Mutating a Minibinder Against a Ruminococcus Protein

The target is Immunoglobulin from Ruminococcus, possibly a single domain of it.

Target sequence: MSDKLIRAERETIIIYNELDDAYIIDSSVQKHIRRFDKLGYECTDTQLYDDGTVCSKSYRVPVRAISFRNPEKRKVTEEQRQAARERFAKMRAEK

Starting binder sequence: SSMIRIIVRVTDPEAEELADELMQRFMELLREGIESGDFEELLEAASYINYPDYKGIEVEVILE

This is the structural model for those sequences.
């Protein structure tokens, strides 16, 4: 029987402690793990399933090492942001 | 000490690409909040995710 996590058990947790100058990231979401590896984040722990495939990874990422700006913005993304702002504005005006 | 925790859960495989994009945005908003001392945009973004259009993703932001 496979020990692999079901979808409802997969998560990414990002922790920032104000005293640290780094994020602690734990992830069992495979796409997130691939992205963190592609970004070159320092992996501090790896947990494997019995078949040797990756179950989860932990990372320590200095705050200054994270790209602050994303130059690639999608029109869909901007439209989603605009819709949310308009929705909140309507709710505020109706009070 | 103060601690900030962001939890992104993916419960539907069709939502994985959107969840990856949201994770990146929340990290950027967290960075901006840390530098400015103002986390309102992070909290606003979290409330938007609870809107029905983001089925298959759960996001929790905890400020302690």
């Amino acid at each position: 029987m496979s020990d692999k996590l079901i979808r409802a058990e997969r998560e990414t947790i990002i922790i920032y402690n104000e005293l640290d100058d780094a994020y602690i990231i734990d992830s069992s979401v495979q796409k997130h793990i691939r992205r963190f590896d592609k970004l070159g984040y320092e992996c501090t722990d790896t947990q494997l399933y019995d078949d040797g495939t990756v179950c989860s990874k932990s990372y320590r990422v200095p705050v200054r090492a994270i790209s602050f700006r994303n130059p690639e913005k999608r029109k869909v993304t901007e439209e989603q942001r605009q819709a949310a702002r308009e929705r909140f504005a309507k709710m505020r005006a109706e009070k | 000490s103060s601690m900030i925790r962001i939890i992104v859960r993916v419960t539907d495989p069709e939502a994985e690409e959107l969840a990856d994009e949201l994770m990146q945005r929340f990290m950027e908003l967290l960075r901006e909040g840390i530098e400015s001392g103002d986390f309102e945009e992070l909290l606003e973004a979290a409330s938007y995710i609870n809107y029905p259009d983001y089925k298959g993703i759960e996001v929790e932001v905890i400020l302690e």

All structures and effects on binding are computed estimates that no experiment has tested.

1. With binder mutations Q24->E and E32->Q, binding is predicted to be looser than in the starting design. In the binder's first helix, Q24 rests against target R35, while E32 has no stable partner. A glutamate might seem suited to the arginine, but the mutant cannot be placed reliably on the target, so the cause is unclear. Neither mutation is kept.

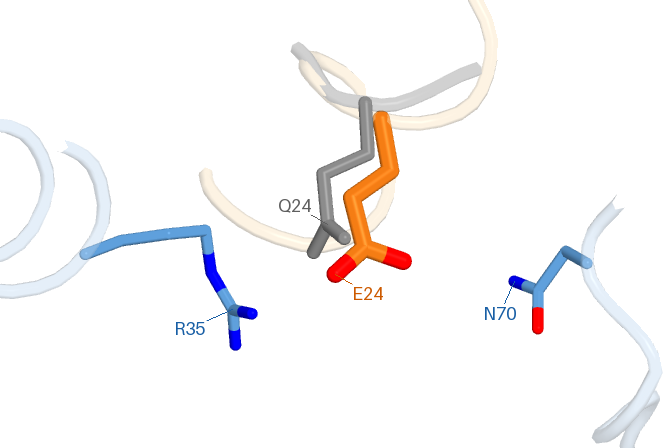
Q24->E overlaid on the earlier pose near target R35 and N70, with the old side chain gray, the new one orange and target residues blue. In every panel, a dashed line is a polar contact in that particular model; the discussion ignores those that don't recur across predictions.

2. Y51->E is classed as affinity-neutral in the prediction. The loop tyrosine lies against target R87, whereas the glutamate finds no lasting contact. The binder shifts, losing contacts with target F68, Q80 and A84 while its M27 gains target F36. The tyrosine appears dispensable, but the starting design stays.

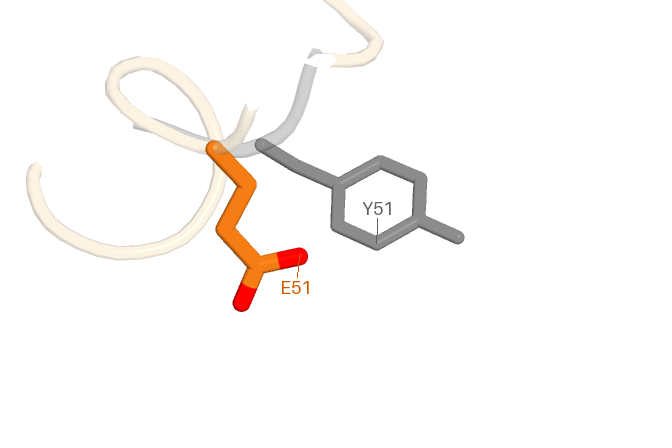
Y51->E, with the old binder overlaid on the new pose.

3. Following E16->N, predicted binding is greatly reduced. E16, in the first helix, only grazes target K31, and the mutant has no dependable pose. So light a contact hardly explains the loss, although asparagine removes a negative charge near the lysine and is a poorer helix former. E16 is retained.

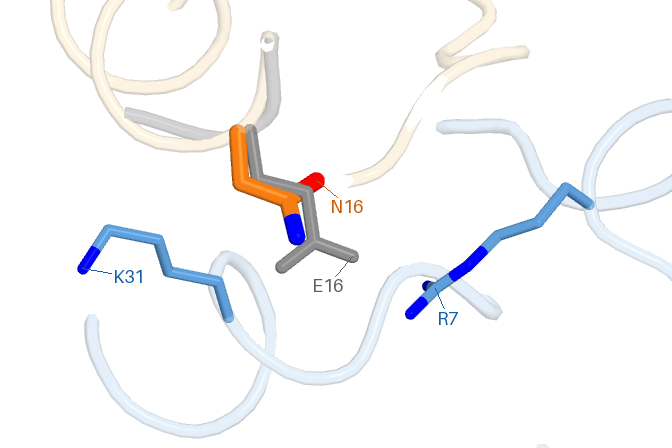
E16->N overlaid on the earlier pose near target R7 and K31.

4. D12->E and E28->R give a binder expected to be tighter than the starting design. Loop residue 12, previously unengaged, now brushes target R7. In the first helix, E28 only skims target F68 and N70, but R28 settles against F68, plausibly because arginine pairs well with aromatic rings. Contacts of binder I4, R31 and Y48 with target Y16, F68 and Q80, respectively, are lost. Both mutations carry forward, their separate contributions unknown.

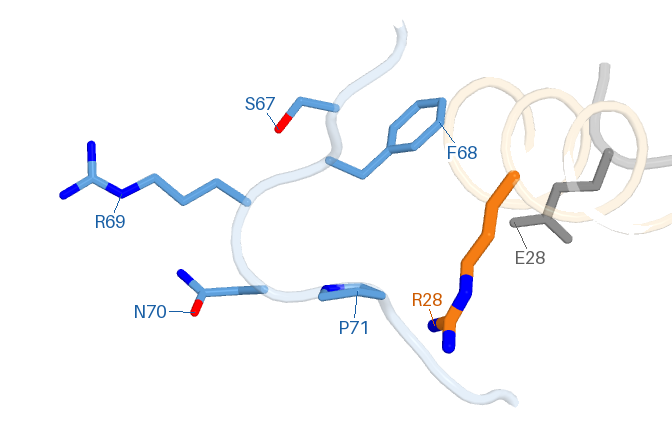
E28->R beside target F68, R69 and N70.

5. The pair R28->E and L43->V is computed to be affinity-reducing. Position 28 loses its hold on target F68, the shorter valine in the second helix no longer reaches target F88, and the binder moves. Either lost aromatic contact could matter, and the best design so far keeps R28 and L43.

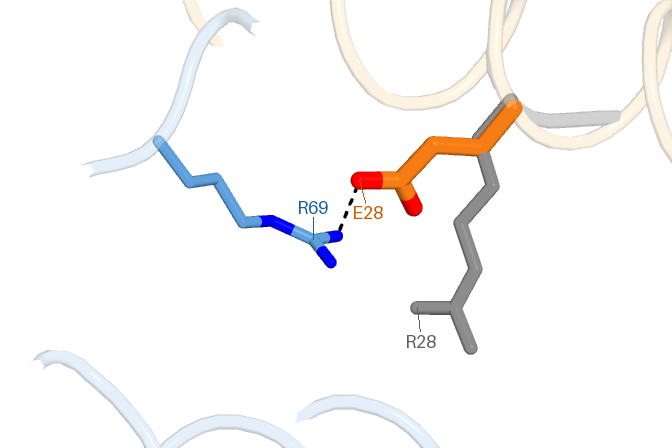
R28->E near target R69, with the old binder overlaid on the new pose.

6. After E17->V and D20->E, modeled binding falls sharply. In the first helix, V17 still touches target K31 but cannot form the salt bridge that E17 makes. E20 preserves the bridge to target R35 and adds a backbone hydrogen bond with target H32, while giving up target K31. Binder Q24 also leaves target R35. Poorer pairing with this basic patch may be responsible, and both mutations are discarded.

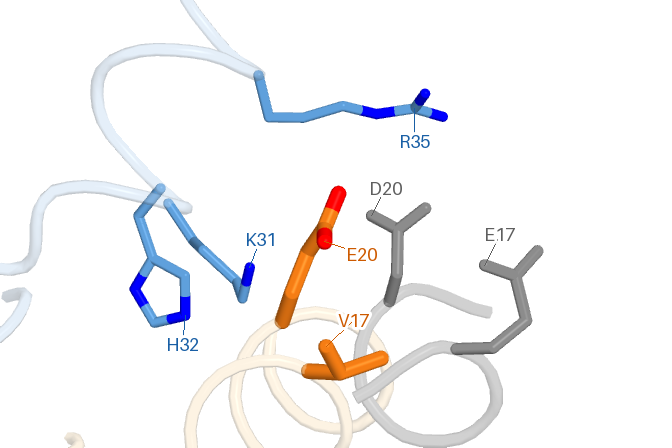
E17->V and D20->E beside target K31, H32 and R35.

7. With L30->Q and Y48->W, the binder is predicted to be far looser than the best design so far. L30, in the first helix, sits against target Y23, and Y48, in the second, just reaches target R85. No reliable pose emerges for the mutant. Glutamine may spoil a hydrophobic contact, or tryptophan may be too bulky. Neither is adopted.

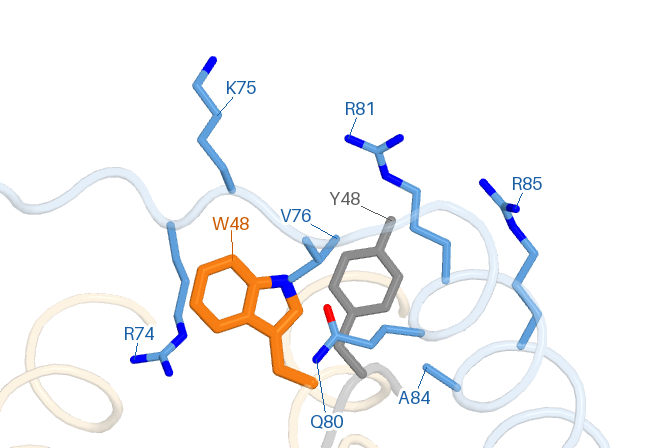
Y48->W overlaid on the earlier pose near target Q80, R81, A84 and R85.

8. L18->I with R25->M is classed as strongly affinity-reducing by prediction. Neither original residue, both in the first helix, steadily touches the target. I18 remains unengaged, while M25 meets target F88, so the contacts do not explain the loss. Beta-branched isoleucine might disturb the binder's own helix. The pair is dropped.

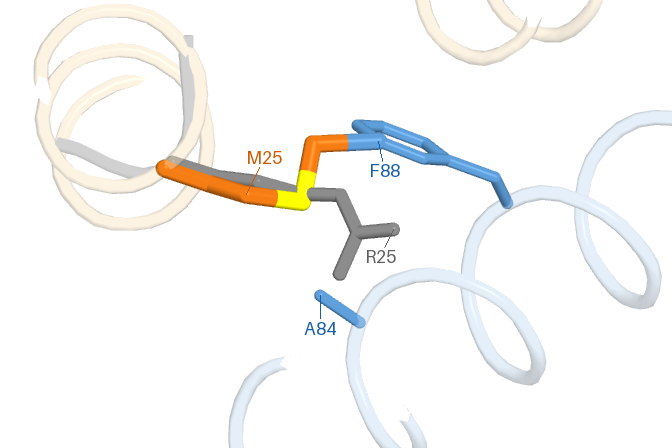
R25->M near target A84 and F88, with the old binder overlaid on the new pose.

9. Following R25->Y, predicted binding is essentially unaltered. The pose shifts and the tyrosine, like the methionine, lies against target F88. Reaching that ring from position 25 seems insufficient to help. Since the arginine is replaceable, suspicion in design 8 leans toward L18->I, without proof. R25 stays.

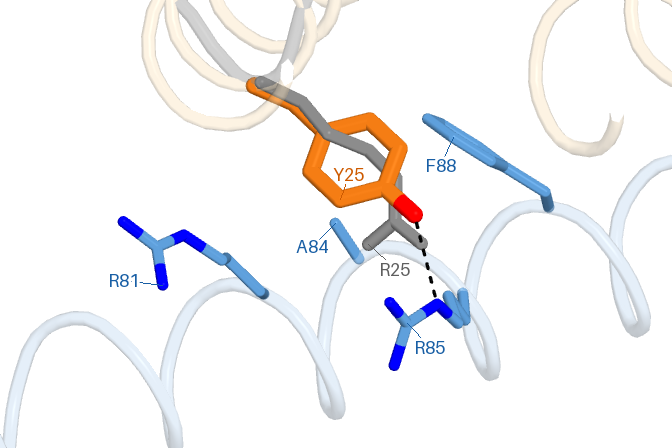
R25->Y near target R81, A84, R85 and F88, with the old binder overlaid on the new pose.

10. R9->K and I49->L are expected to loosen binding relative to the best design so far. R9, on the first strand, lies along target E11 and forms a salt bridge with it, whereas K9 only grazes target R10 and E11. Position 49, in the second helix, has no stable target contact either way. Positive charge alone may not replace arginine's reach and broad hydrogen-bonding group. Neither mutation is kept.

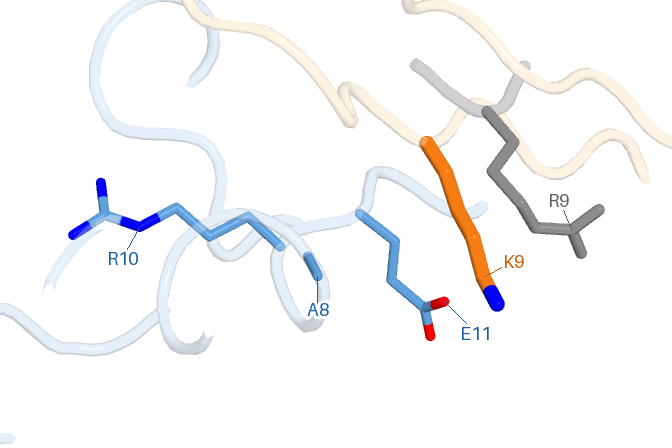
R9->K beside target A8, R10 and E11.

11. E21->K is computed to be affinity-enhancing. Neither side chain at this first-helix position holds a target contact, so the interface offers no direct explanation. A changed charge balance within the binder is one possibility. K21 joins the best design so far.

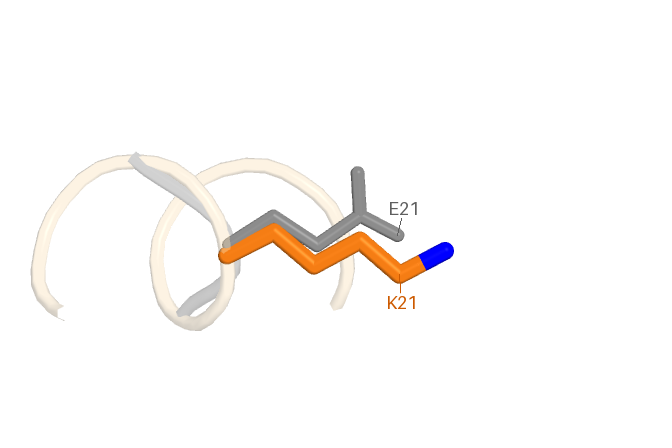
E21->K, with the old binder overlaid on the new pose.

12. After R5->Q and I6->Q, predicted binding drops steeply. On the first strand, R5 leans on target I13 and the backbone of I6 hydrogen-bonds to that of target I14. The mutant cannot be positioned with confidence. Glutamine can make the same backbone bonds, so the loss may reflect side-chain packing or isoleucine's preference for strands. Both mutations are rejected.

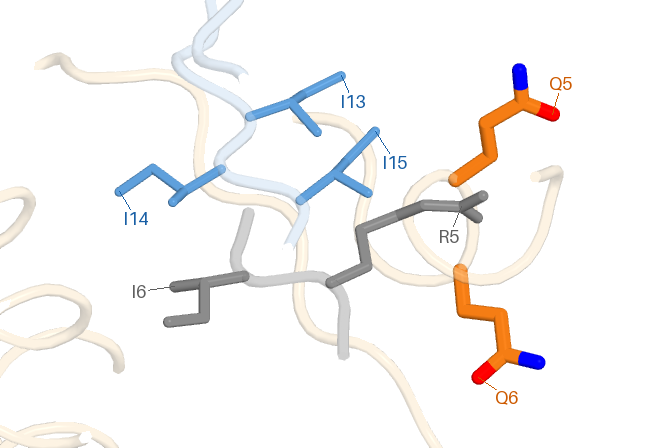
R5->Q and I6->Q overlaid on the earlier pose near target I13, I14 and I15.

13. With I6->K and V10->H, the binder is modeled as far looser than the best design so far. Beforehand, I6 pairs with target I14, and V10, at the strand's end, lightly touches target R7, R10 and H32. Afterward, the pose is uncertain. Both polar replacements of I6 accompany large losses, suggesting a need for a hydrophobic residue, although neither is tested alone. I6 and V10 remain.

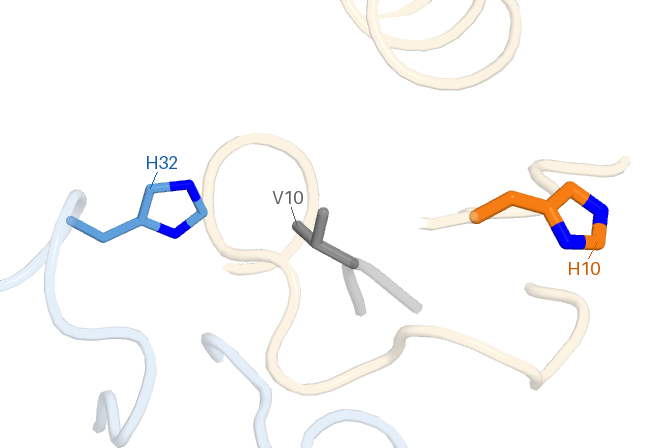
V10->H overlaid on the earlier pose near target H32.

14. I4->V with L22->I is predicted to be affinity-enhancing. V4 keeps the strand's backbone hydrogen bonding to target Y16 and now also nestles against that residue. Further along, binder V10 regains backbone pairing with target R10 and contact with target V29. Position 22, in the first helix, stays unengaged. The smaller valine may seat the strand better, though I22 could act through the fold. Both carry forward.

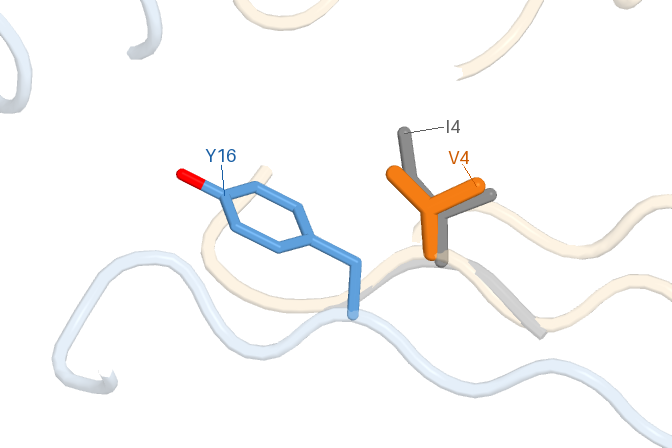
I4->V beside target Y16, with the old binder overlaid on the new pose.

15. Following D38->E and I49->L, expected binding is about the same. Unlike aspartate, the longer loop glutamate reaches target R81 and R85, but only marginally, and position 49 again has no steady partner. The apparent tolerance of L49 points toward R9->K as the liability in design 10. The best design so far is unchanged.

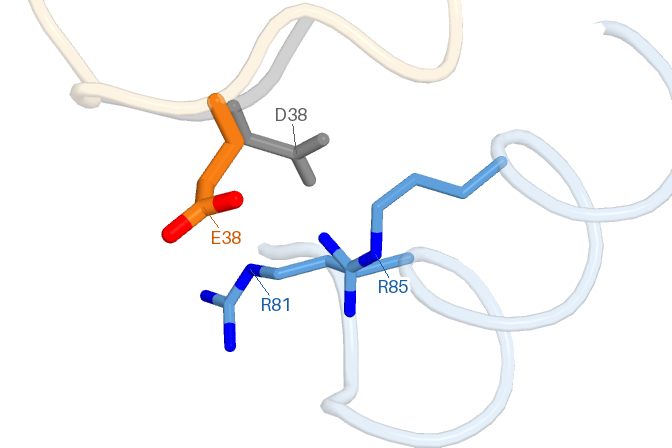
D38->E near target R81 and R85, with the old binder overlaid on the new pose.

16. F39->Y leaves predicted binding on par with the best design so far. In the second helix, tyrosine turns a glancing contact with target F88 into a fuller one. Meanwhile, binder V4 loses its packing against target Y16 and binder M27 leaves target Y41, perhaps offsetting the gain. F39 is retained.

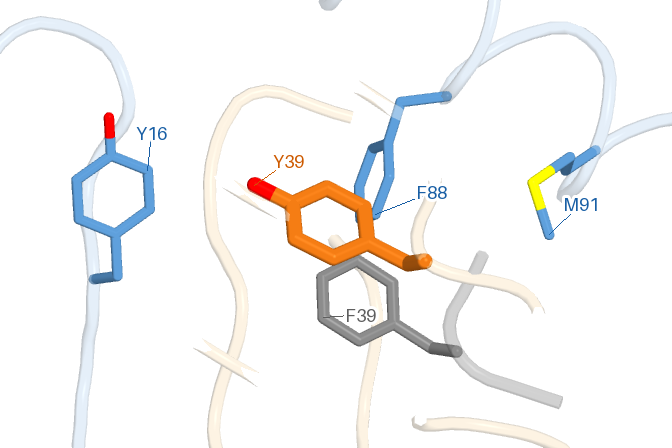
F39->Y with target Y16, F88 and M91.

17. S2->N with I7->T is computed to be affinity-neutral. On the first strand, N2 keeps the backbone pairing with target E18 but loses serine's packing there. Position 7 trades target I13 for target E11 as the pose shifts. Backbone bonds depend little on side-chain identity, which may explain the tolerance. Neither mutation is carried forward.

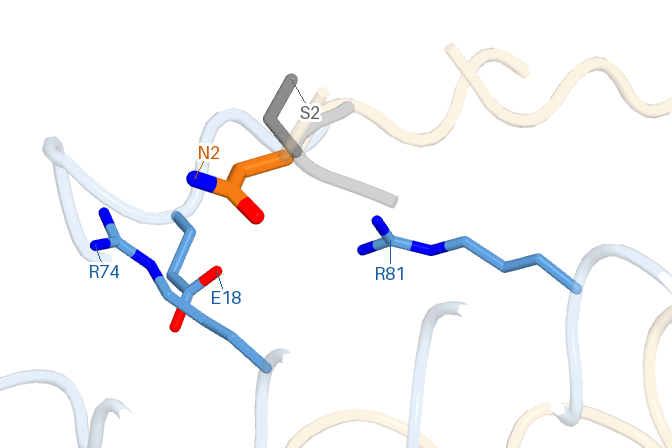
S2->N near target E18, R74 and R81, with the old binder overlaid on the new pose.

The best overall is design 14, which carries I4->V, D12->E, E21->K, L22->I and E28->R. Its interface is confidently modeled, and it is predicted to bind far better than the start.

Final binder sequence: SSMVRIIVRVTEPEAEELADKIMQRFMRLLREGIESGDFEELLEAASYINYPDYKGIEVEVILE

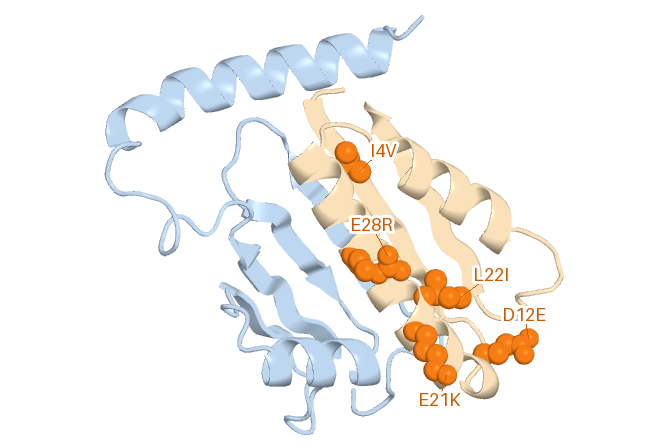
The final complex, with the target pale blue, the binder pale orange and side chains that differ from the start as orange spheres.

The predictions favor a binder strand whose positions 2, 4, 6, 8 and 10 pair with the backbone of target E18, Y16, I14, T12 and R10. Hydrophobic, beta-branched residues appear to suit positions 4, 6 and 10, with arginine at 9 for target E11. On the first helix, they favor acidic E17 and D20 facing target K31 and R35, supported by Q24. Nonpolar M23, M27, L30 and I34 cover a largely aromatic surface that includes target Y16, Y23, F36 and Y41. Binder K21 and the pairing of E12 with R28 are also favored, although none holds a steady contact in the final model.

The predictions argue against asparagine at 16 and, on the less certain evidence of paired mutations, against polar residues at 6 or 30, isoleucine at 18, and breaking the salt bridges from 9 or 17. Added contact with target F88 brings no predicted gain.